# Shaping a helical minibinder against a DUF2267 protein

The target is a DUF2267 domain-containing protein from Nocardiopsaceae, possibly one domain of a longer chain.

Target sequence: MRAADTPDGSVTLSMSQAEATVLHELIAWAEFAEDLTSIEPDGPVEQKVLSDVQTTLAPLIPGLGTDRYQAEFDRAHAAIDPGPFRAPPPRGTEEDGAMDRRRALARALTAVIADEIEAQLGVRRPVDEMPELIADAILDAGLAGRPYPRP

Its site is largely helical. Hydrophobic residues such as L109, I113, I117 and I138 are bordered by the charged R102, E132 and D136, and by a loop carrying L143 and A144. The binder is a 63-residue, three-helix protein.

Starting binder: MKTTQEELEEIVDQLEKFREEGASDDDVREYLLQVFDDLADKYGSQLPKFLKSALARLLRNAR

A model of the two together, with the target as the first chain:
Amino acid sequence: MRAADTPDGSVTLSMSQAEATVLHELIAWAEFAEDLTSIEPDGPVEQKVLSDVQTTLAPLIPGLGTDRYQAEFDRAHAAIDPGPFRAPPPRGTEEDGAMDRRRALARALTAVIADEIEAQLGVRRPVDEMPELIADAILDAGLAGRPYPRP
Amino acid sequence: MKTTQEELEEIVDQLEKFREEGASDDDVREYLLQVFDDLADKYGSQLPKFLKSALARLLRNAR
């Protein structure tokens, strides 16, 4: 990603299609956090800027609004991920291993909850039934358990 | 006031703790049900929207 000033005081930002795809996704998820901004309902300037960026980028996002979007996003995300370096990241500490296990658990939890939400909305399940179904889905996925305790 | 993302991060932490302790399925289920019942009470019909938003942020932080 590159930026430049112009003599008229404007700024340009050049980014790859992959960078635009990830940025658009980030702004789309920030839009869903509208209740999380209840501390300051007076953000019309910030909201306008983010909305304008999102709207301007949307026509350029591969697969947006189609079944292909998730694959295009994953490809874009992988293309930006710290490059094609061949050296493994530093490893071999217990904190690094614990972090990797936590990240894997967070990804698995996300997948389980997201799949259950989509299933429930697909059959128009009442929201007050969702907690039990989500809890059962997490338990059935084995995210909290080992079959056998360790000493 | 906790955000939905902070609540999901606490779930991850508690799941790790259950793994280490060898918690029973009944204890785990009781915890999870209480957490999601509280979220459903807080967000009502908006629960799927806020969970999806928080899940995306949790996934982003897990990369």
């Amino acid at each position: 990603m590159r930026a430049a000033d112009t003599p008229d005081g404007s700024v340009t930002l050049s980014m790859s299609q992959a960078e635009a795809t990830v940025l658009h996704e980030l702004i789309a998820w920030a839009e869903f956090a509208e209740d999380l901004t209840s501390i300051e309902p007076d953000g019309p300037v910030e909201q306008k800027v983010l909305s304008d960026v999102q709207t301007t980028l949307a026509p350029l996002i591969p697969g947006l609004g189609t079944d292909r979007y998730q694959a295009e996003f994953d490809r874009a995300h992988a293309a930006i991920d710290p490059g094609p370096f061949r050296a493994p990241p530093p490893r071999g500490t217990e904190e690094d291993g614990a972090m990797d296990r936590r990240r894997a658990l967070a990804r698995a939890l996300t997948a389980v909850i997201a799949d259950e939400i989509e299933a429930q909305l697909g059959v128009r399940r009442p929201v007050d039934e969702m907690p039990e179904l989500i809890a059962d889905a997490i338990l059935d996925a084995g995210l909290a358990g080992r079959p056998y305790p360790r000493p | 006031m906790k955000t939905t993302q902070e609540e999901l991060e606490e779930i991850v932490d508690q799941l790790e703790k259950f793994r280490e302790e060898g918690a029973s399925d009944d204890d785990v289920r009781e915890y999870l049900l209480q957490v999601f019942d509280d979220l459903a009470d807080k967000y009502g019909s908006q629960l799927p929207k806020f969970l999806k938003s928080a899940l995306a942020r949790l996934l982003r932080n897990a990369r």

All complexes here are modeled, so both structures and binding outcomes are predictions rather than measurements. Each variant is compared with the template, the best design so far. Swaps always refer to binder residues.

## Helix 1 and the rim

V12→L + D37→S is predicted to be neutral. In helix 1, V12 rests against target R102, L105 and A106. The longer leucine also reaches L109, but binder I11 loses that same partner, so the packing may simply be redistributed. In helix 2, serine touches target P131 as aspartate did, while binder R29 loses its salt bridge to E132. The starting design remains the template.

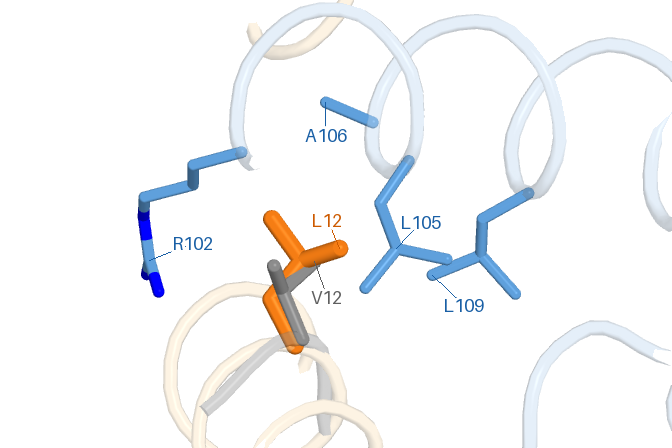
V12→L beside target R102, L105, A106 and L109, with the old side chain gray, the new one orange and target residues blue. Throughout, dashed lines are the polar contacts of just the one model drawn; a bond that most other predictions lack is treated as absent in the text.

The helix 3 pair F50→E + A62→L also comes out neutral in the prediction. F50 only grazes target F32, and glutamate finds no lasting partner. L62 stays against target R103, adds A106 and moves its backbone hydrogen bond from R107 to R103. As the binder shifts, its D25 pairs with target R146 but its E9 loses a salt bridge to R102, plausibly an even trade.

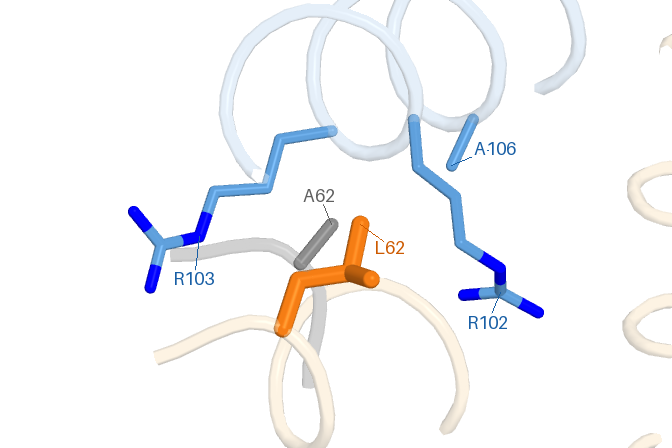
A62→L with target R102, R103 and A106.

L15→V + E16→D + K52→G is predicted to be deleterious. Each swap shortens a side chain, and the binder repositions. V15 keeps target L105, L109 and A144 but no longer reaches I138. D16 touches L105 in place of glutamate's salt bridge to R102. In helix 3, G52 gives up lysine's packing on target I117 and its pairing with E118. Lost reach is a likely cause, and glycine may also loosen the helix.

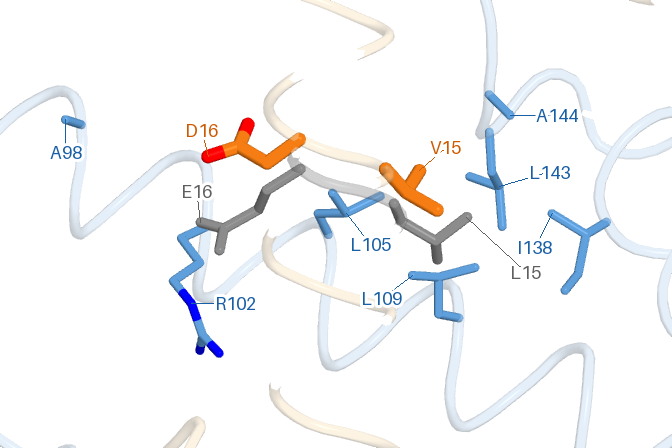
L15→V + E16→D near target R102, L105, L109, I138 and A144.

## The hydrophobic center and its surroundings

F18→Y + F36→I + R63→Y is predicted to be strongly deleterious, and no reliable complex emerges. In the template, F18 touches target A144, the terminal R63 hydrogen-bonds to R103 through the backbone, and F36 in helix 2 lies among I113, P131, I134 and I138. A smaller, branched isoleucine might underfill that space, though the other swaps could contribute.

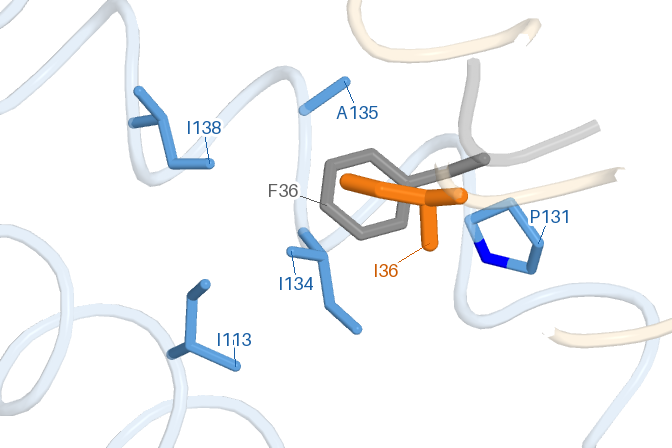
F36→I among target I113, P131, I134 and I138.

For L15→A + L51→K + L55→E, the predicted effect is again severely deleterious, with the binder's placement unresolved. L15 normally covers the patch around target L109 and I138. In helix 3, L51 meets I117, and L55 lies on T110, I113 and A114. Trimming one leucine and putting charges in place of the others probably removes much of the hydrophobic fit.

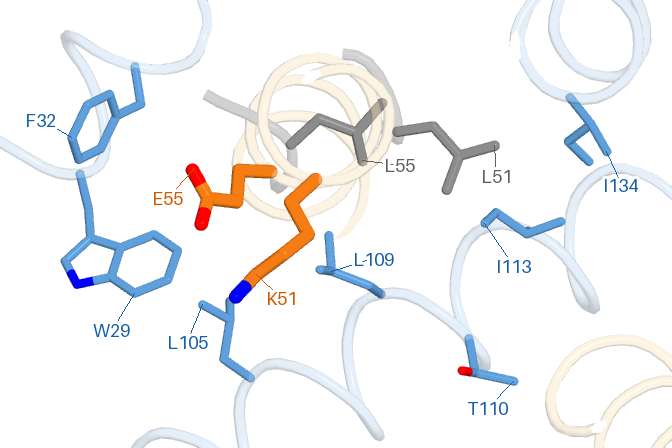
L55→E + L51→K near target W29, T110, I113 and I134.

D25→E + S45→A is predicted to be neutral. Binder D25, in helix 2, leans on target L139, which the longer glutamate only brushes. Loop position 45 skims target V127 as either serine or alanine. Both positions seem peripheral enough to absorb mild changes.

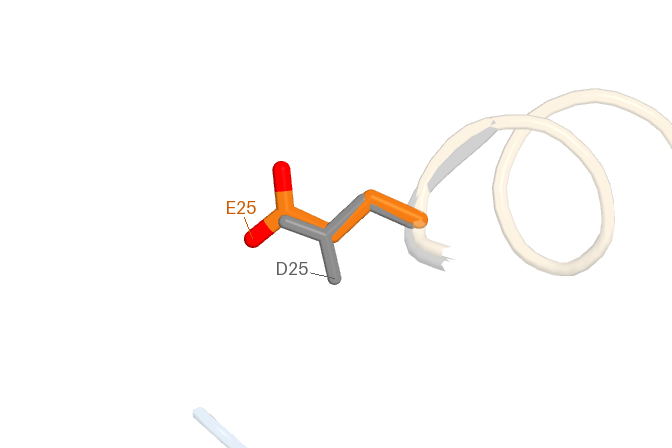
D25→E, with no target residue close enough to be drawn.

S45→A + K52→E + L55→K proves strongly deleterious in the prediction, leaving no trustworthy pose. Since S45→A was tolerated in the previous variant, suspicion falls on helix 3. Glutamate at 52 would face target E118, formerly lysine's salt-bridge partner, and lysine at 55 would bring charge onto the mostly nonpolar surface around I113.

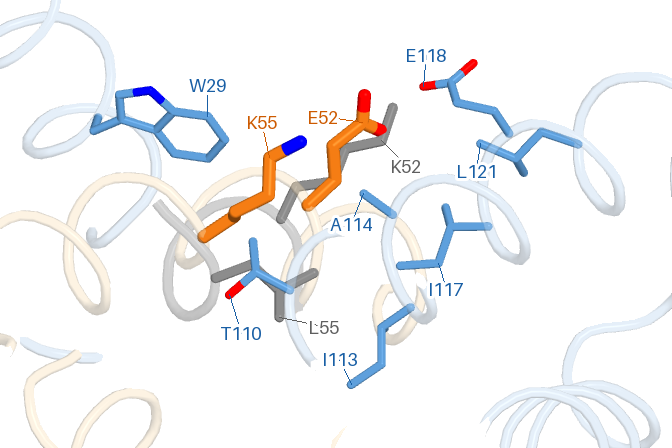
L55→K + K52→E laid onto the template's pose, near target T110, I113, I117 and E118.

With L32→Q + L55→Y, the prediction is heavily deleterious and the docking uncertain. Binder L32, in helix 2, ordinarily contacts target A135 and I138, which offer a polar amide little to bond with. Tyrosine may be too bulky for leucine's place against T110, I113 and A114. Either swap could be responsible.

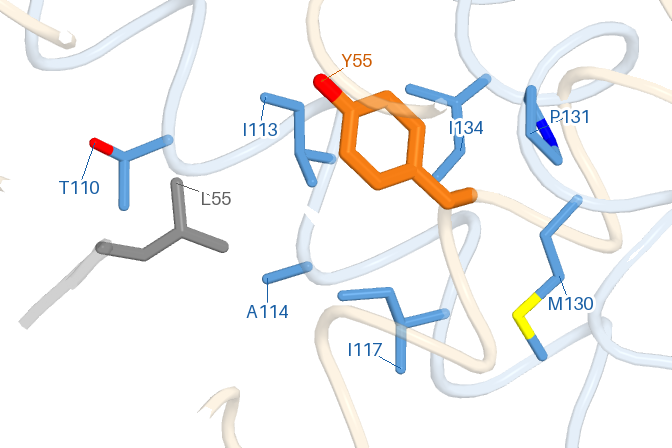
L55→Y laid onto the template's pose, near target T110, I113, A114 and I117.

## Helix 3 and the neighboring contacts

R57→F + L59→I, both in helix 3, is predicted to be strongly deleterious. R57 just skirts target W29, and phenylalanine makes no steady contact. I59 keeps T110 but exchanges R107 for W29. Elsewhere, binder L58 leaves target A106, and binder E9 loses its hydrogen bond and salt bridge to R102. Small local changes may thus disturb distant contacts, although these losses do not clearly explain so large a drop.

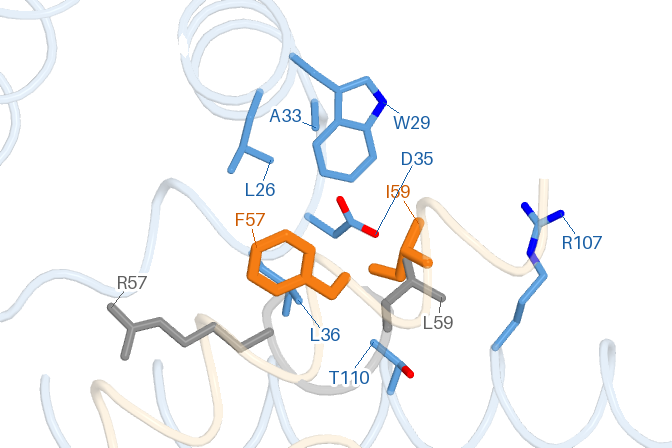
L59→I + R57→F near target W29, R107 and T110.

The combination E9→Q + V12→W + R57→F is also predicted to be highly deleterious, with no dependable binding mode. Glutamine cannot reproduce E9's charge pairing with target R102. Tryptophan may crowd the space beside L105 and A106, where leucine fitted. R57→F recurs from the previous variant, so the helix 1 swaps cannot be blamed alone.

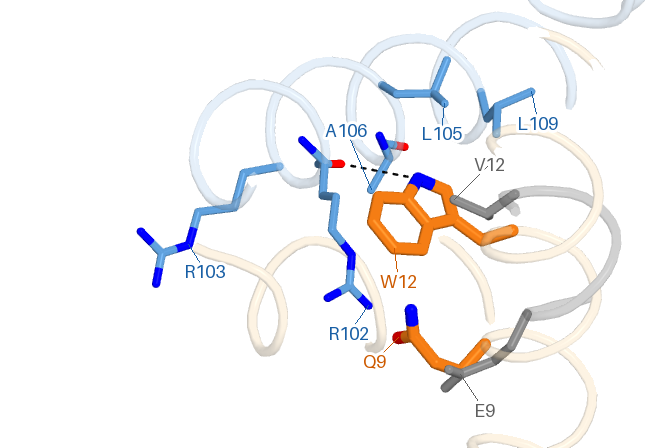
V12→W + E9→Q beside target R102, L105, A106 and L109.

A40→N + L51→F + L55→F gives a strongly deleterious prediction and no convincing complex. A polar group replaces the alanine touching target P131, while rings replace the leucines facing I117 and I113. Phenylalanine preserves hydrophobicity, so shape may matter at 51 and 55, though asparagine's role cannot be separated.

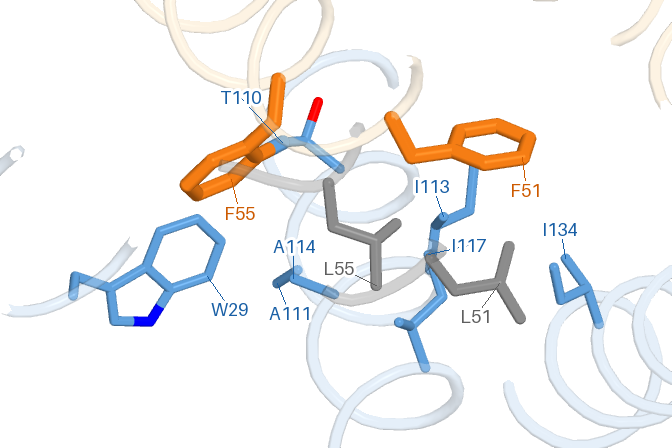
L55→F + L51→F near target T110, I113, A114 and I117.

V12→G + R29→Q + L47→R is predicted to be severely deleterious, and the binder cannot be placed with confidence. Glycine removes the side chain that meets target L105 and A106. Glutamine removes the helix 2 charge that pairs with E132 and D136. Arginine puts a charge where L47, in helix 3, touches V127. All three regions plausibly suffer.

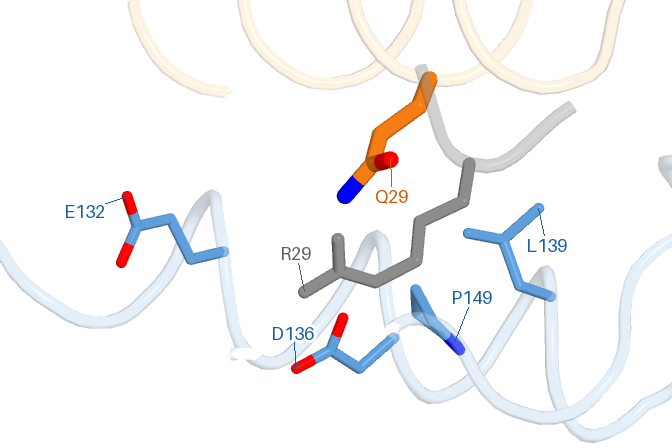
R29→Q near target E132, D136 and L139.

## The ends of the helices and the flanks

A40→F + R63→Q is predicted to be beneficial. Where A40 touches only target P131, phenylalanine extends from helix 2 across V127, D128 and P131. Binder D37 and L47 lose their contacts with P131 and V127, respectively. Q63 gives up the backbone hydrogen bond to target R103 and hardly touches it. The ring's wider coverage is the likelier source of the gain, though neither swap is tested alone. This variant becomes the template.

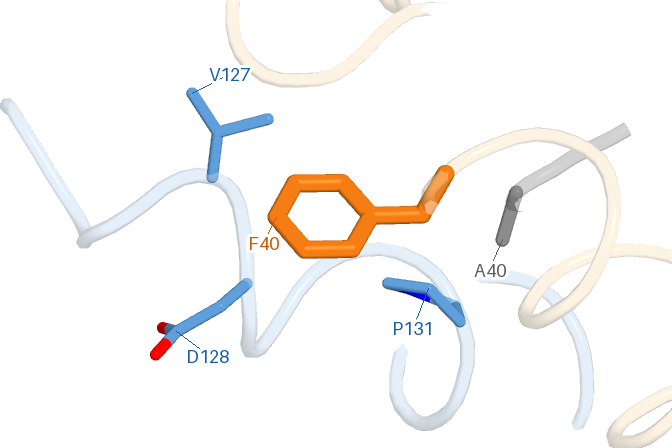
A40→F against target V127, D128 and P131.

On this template, L51→I + R57→E is predicted to be strongly deleterious. Position 51 still meets target I117, and neither residue at 57 holds a steady contact. Yet the binder moves: its E9 loses the R102 salt bridge, L15 leaves I138, and F40 trades D128 for M130. The swapped residues' own contacts do not explain the result.

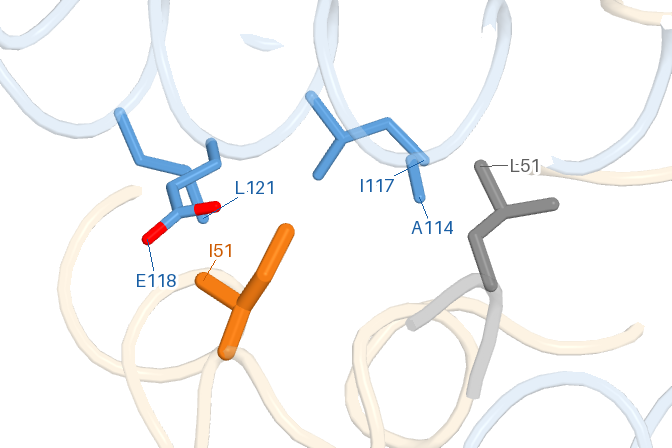
L51→I near target A114, I117, E118 and L121.

The prediction for E16→I + G22→P + K52→M is beneficial. In the current template, E16 and K52 touch target R102 and I117 without their original salt bridges. I16 keeps R102 and adds L105, while M52 keeps I117 and adds A114. Loop position 22 stays off the target, though proline may stiffen the turn. The pose adjusts, bringing binder L15 onto target L143 and taking binder R29 off L139. Replacing unpaired charges with nonpolar packing may account for the gain. All three swaps enter the template.

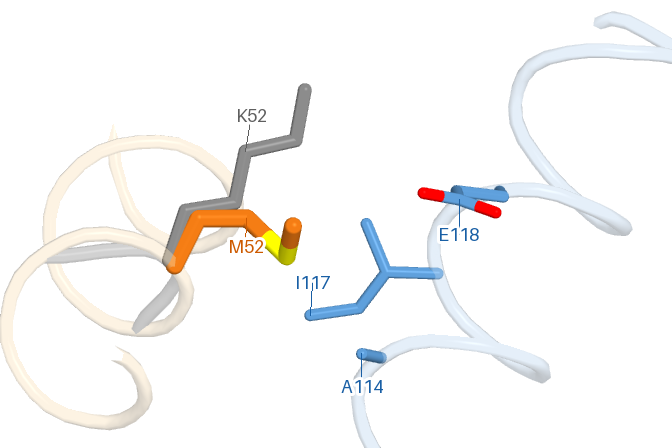
K52→M beside target A114, I117 and E118.

F50→A + L51→I is predicted to be neutral. Position 50 has no stable target contact before or after, I51 retains target I117, and a shift brings binder L47 onto P131. Isoleucine is therefore tolerated here. That points toward R57→E as the earlier liability, although the templates differ.

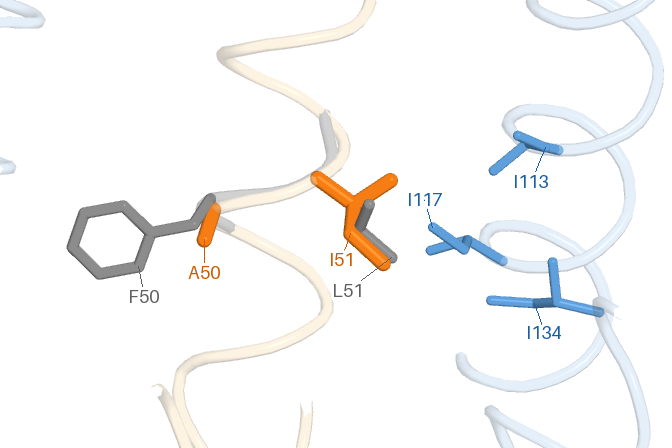
L51→I near target I113, I117 and I134.

R19→F + S45→D is predicted to be strongly deleterious. R19, in helix 1, hydrogen-bonds to the backbone of target L143 and touches A144. Phenylalanine loses that bond but spreads over L105, L109, I138 and A144, while D45, like serine, only skims V127. The binder shifts, its I11 leaves L109, and its E9 loses its bonds to R102. The extra hydrophobic contact seemingly fails to repay the lost polar anchors, though aspartate may contribute. The template is unchanged.

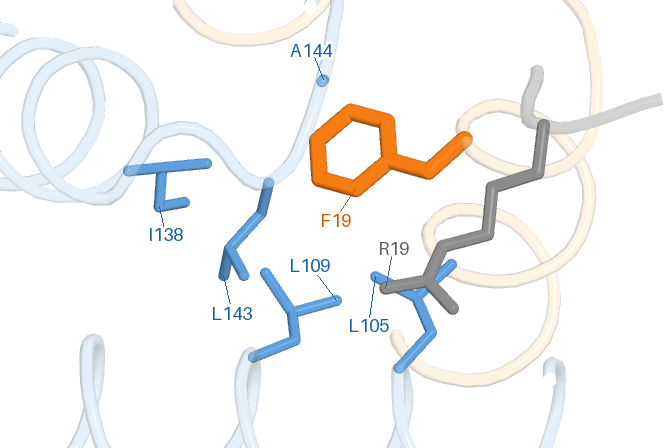
R19→F among target L105, L109, I138, L143 and A144.

## The complete interface

The best design carries E16→I + G22→P + A40→F + K52→M + R63→Q. It is predicted to improve on the starting binder, and its interface is modeled with confidence.

Final binder: MKTTQEELEEIVDQLIKFREEPASDDDVREYLLQVFDDLFDKYGSQLPKFLMSALARLLRNAQ

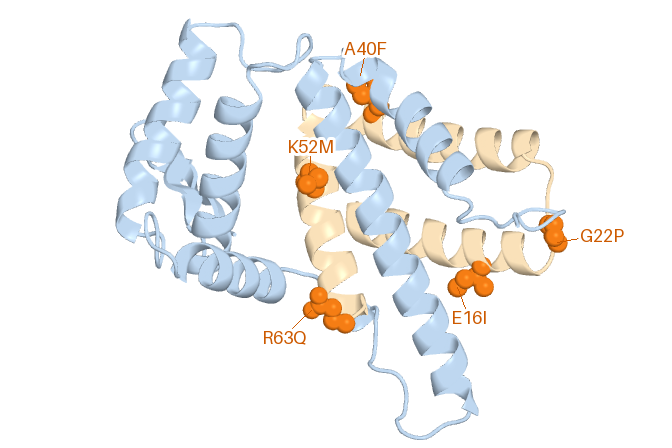
The final complex, with the target pale blue, the binder pale orange and side chains that differ from the start as orange spheres.

The predictions favor a closely fitted hydrophobic center: binder L15, L32 and F36 around target I138, leucine or isoleucine at 51 against I117, and L55 against I113. Valine or leucine suits position 12. At the flanks, they favor F40 over target V127 and P131, with nonpolar I16 and M52 reaching L105 and A114.

Polar contacts complete the modeled interface. Binder E9 and D13 pair with target R102, binder R29 pairs with E132 and D136, and binder R19 bonds to the L143 backbone. Positions 25, 37, 45 and 50 appear more forgiving.

Because every variant combines swaps, these preferences are inferences. With that caveat, the predictions argue against shrinking residues 15 or 36, placing charges or aromatic rings at 51 or 55, removing the polar anchors, or replacing R57, despite how little it touches the target.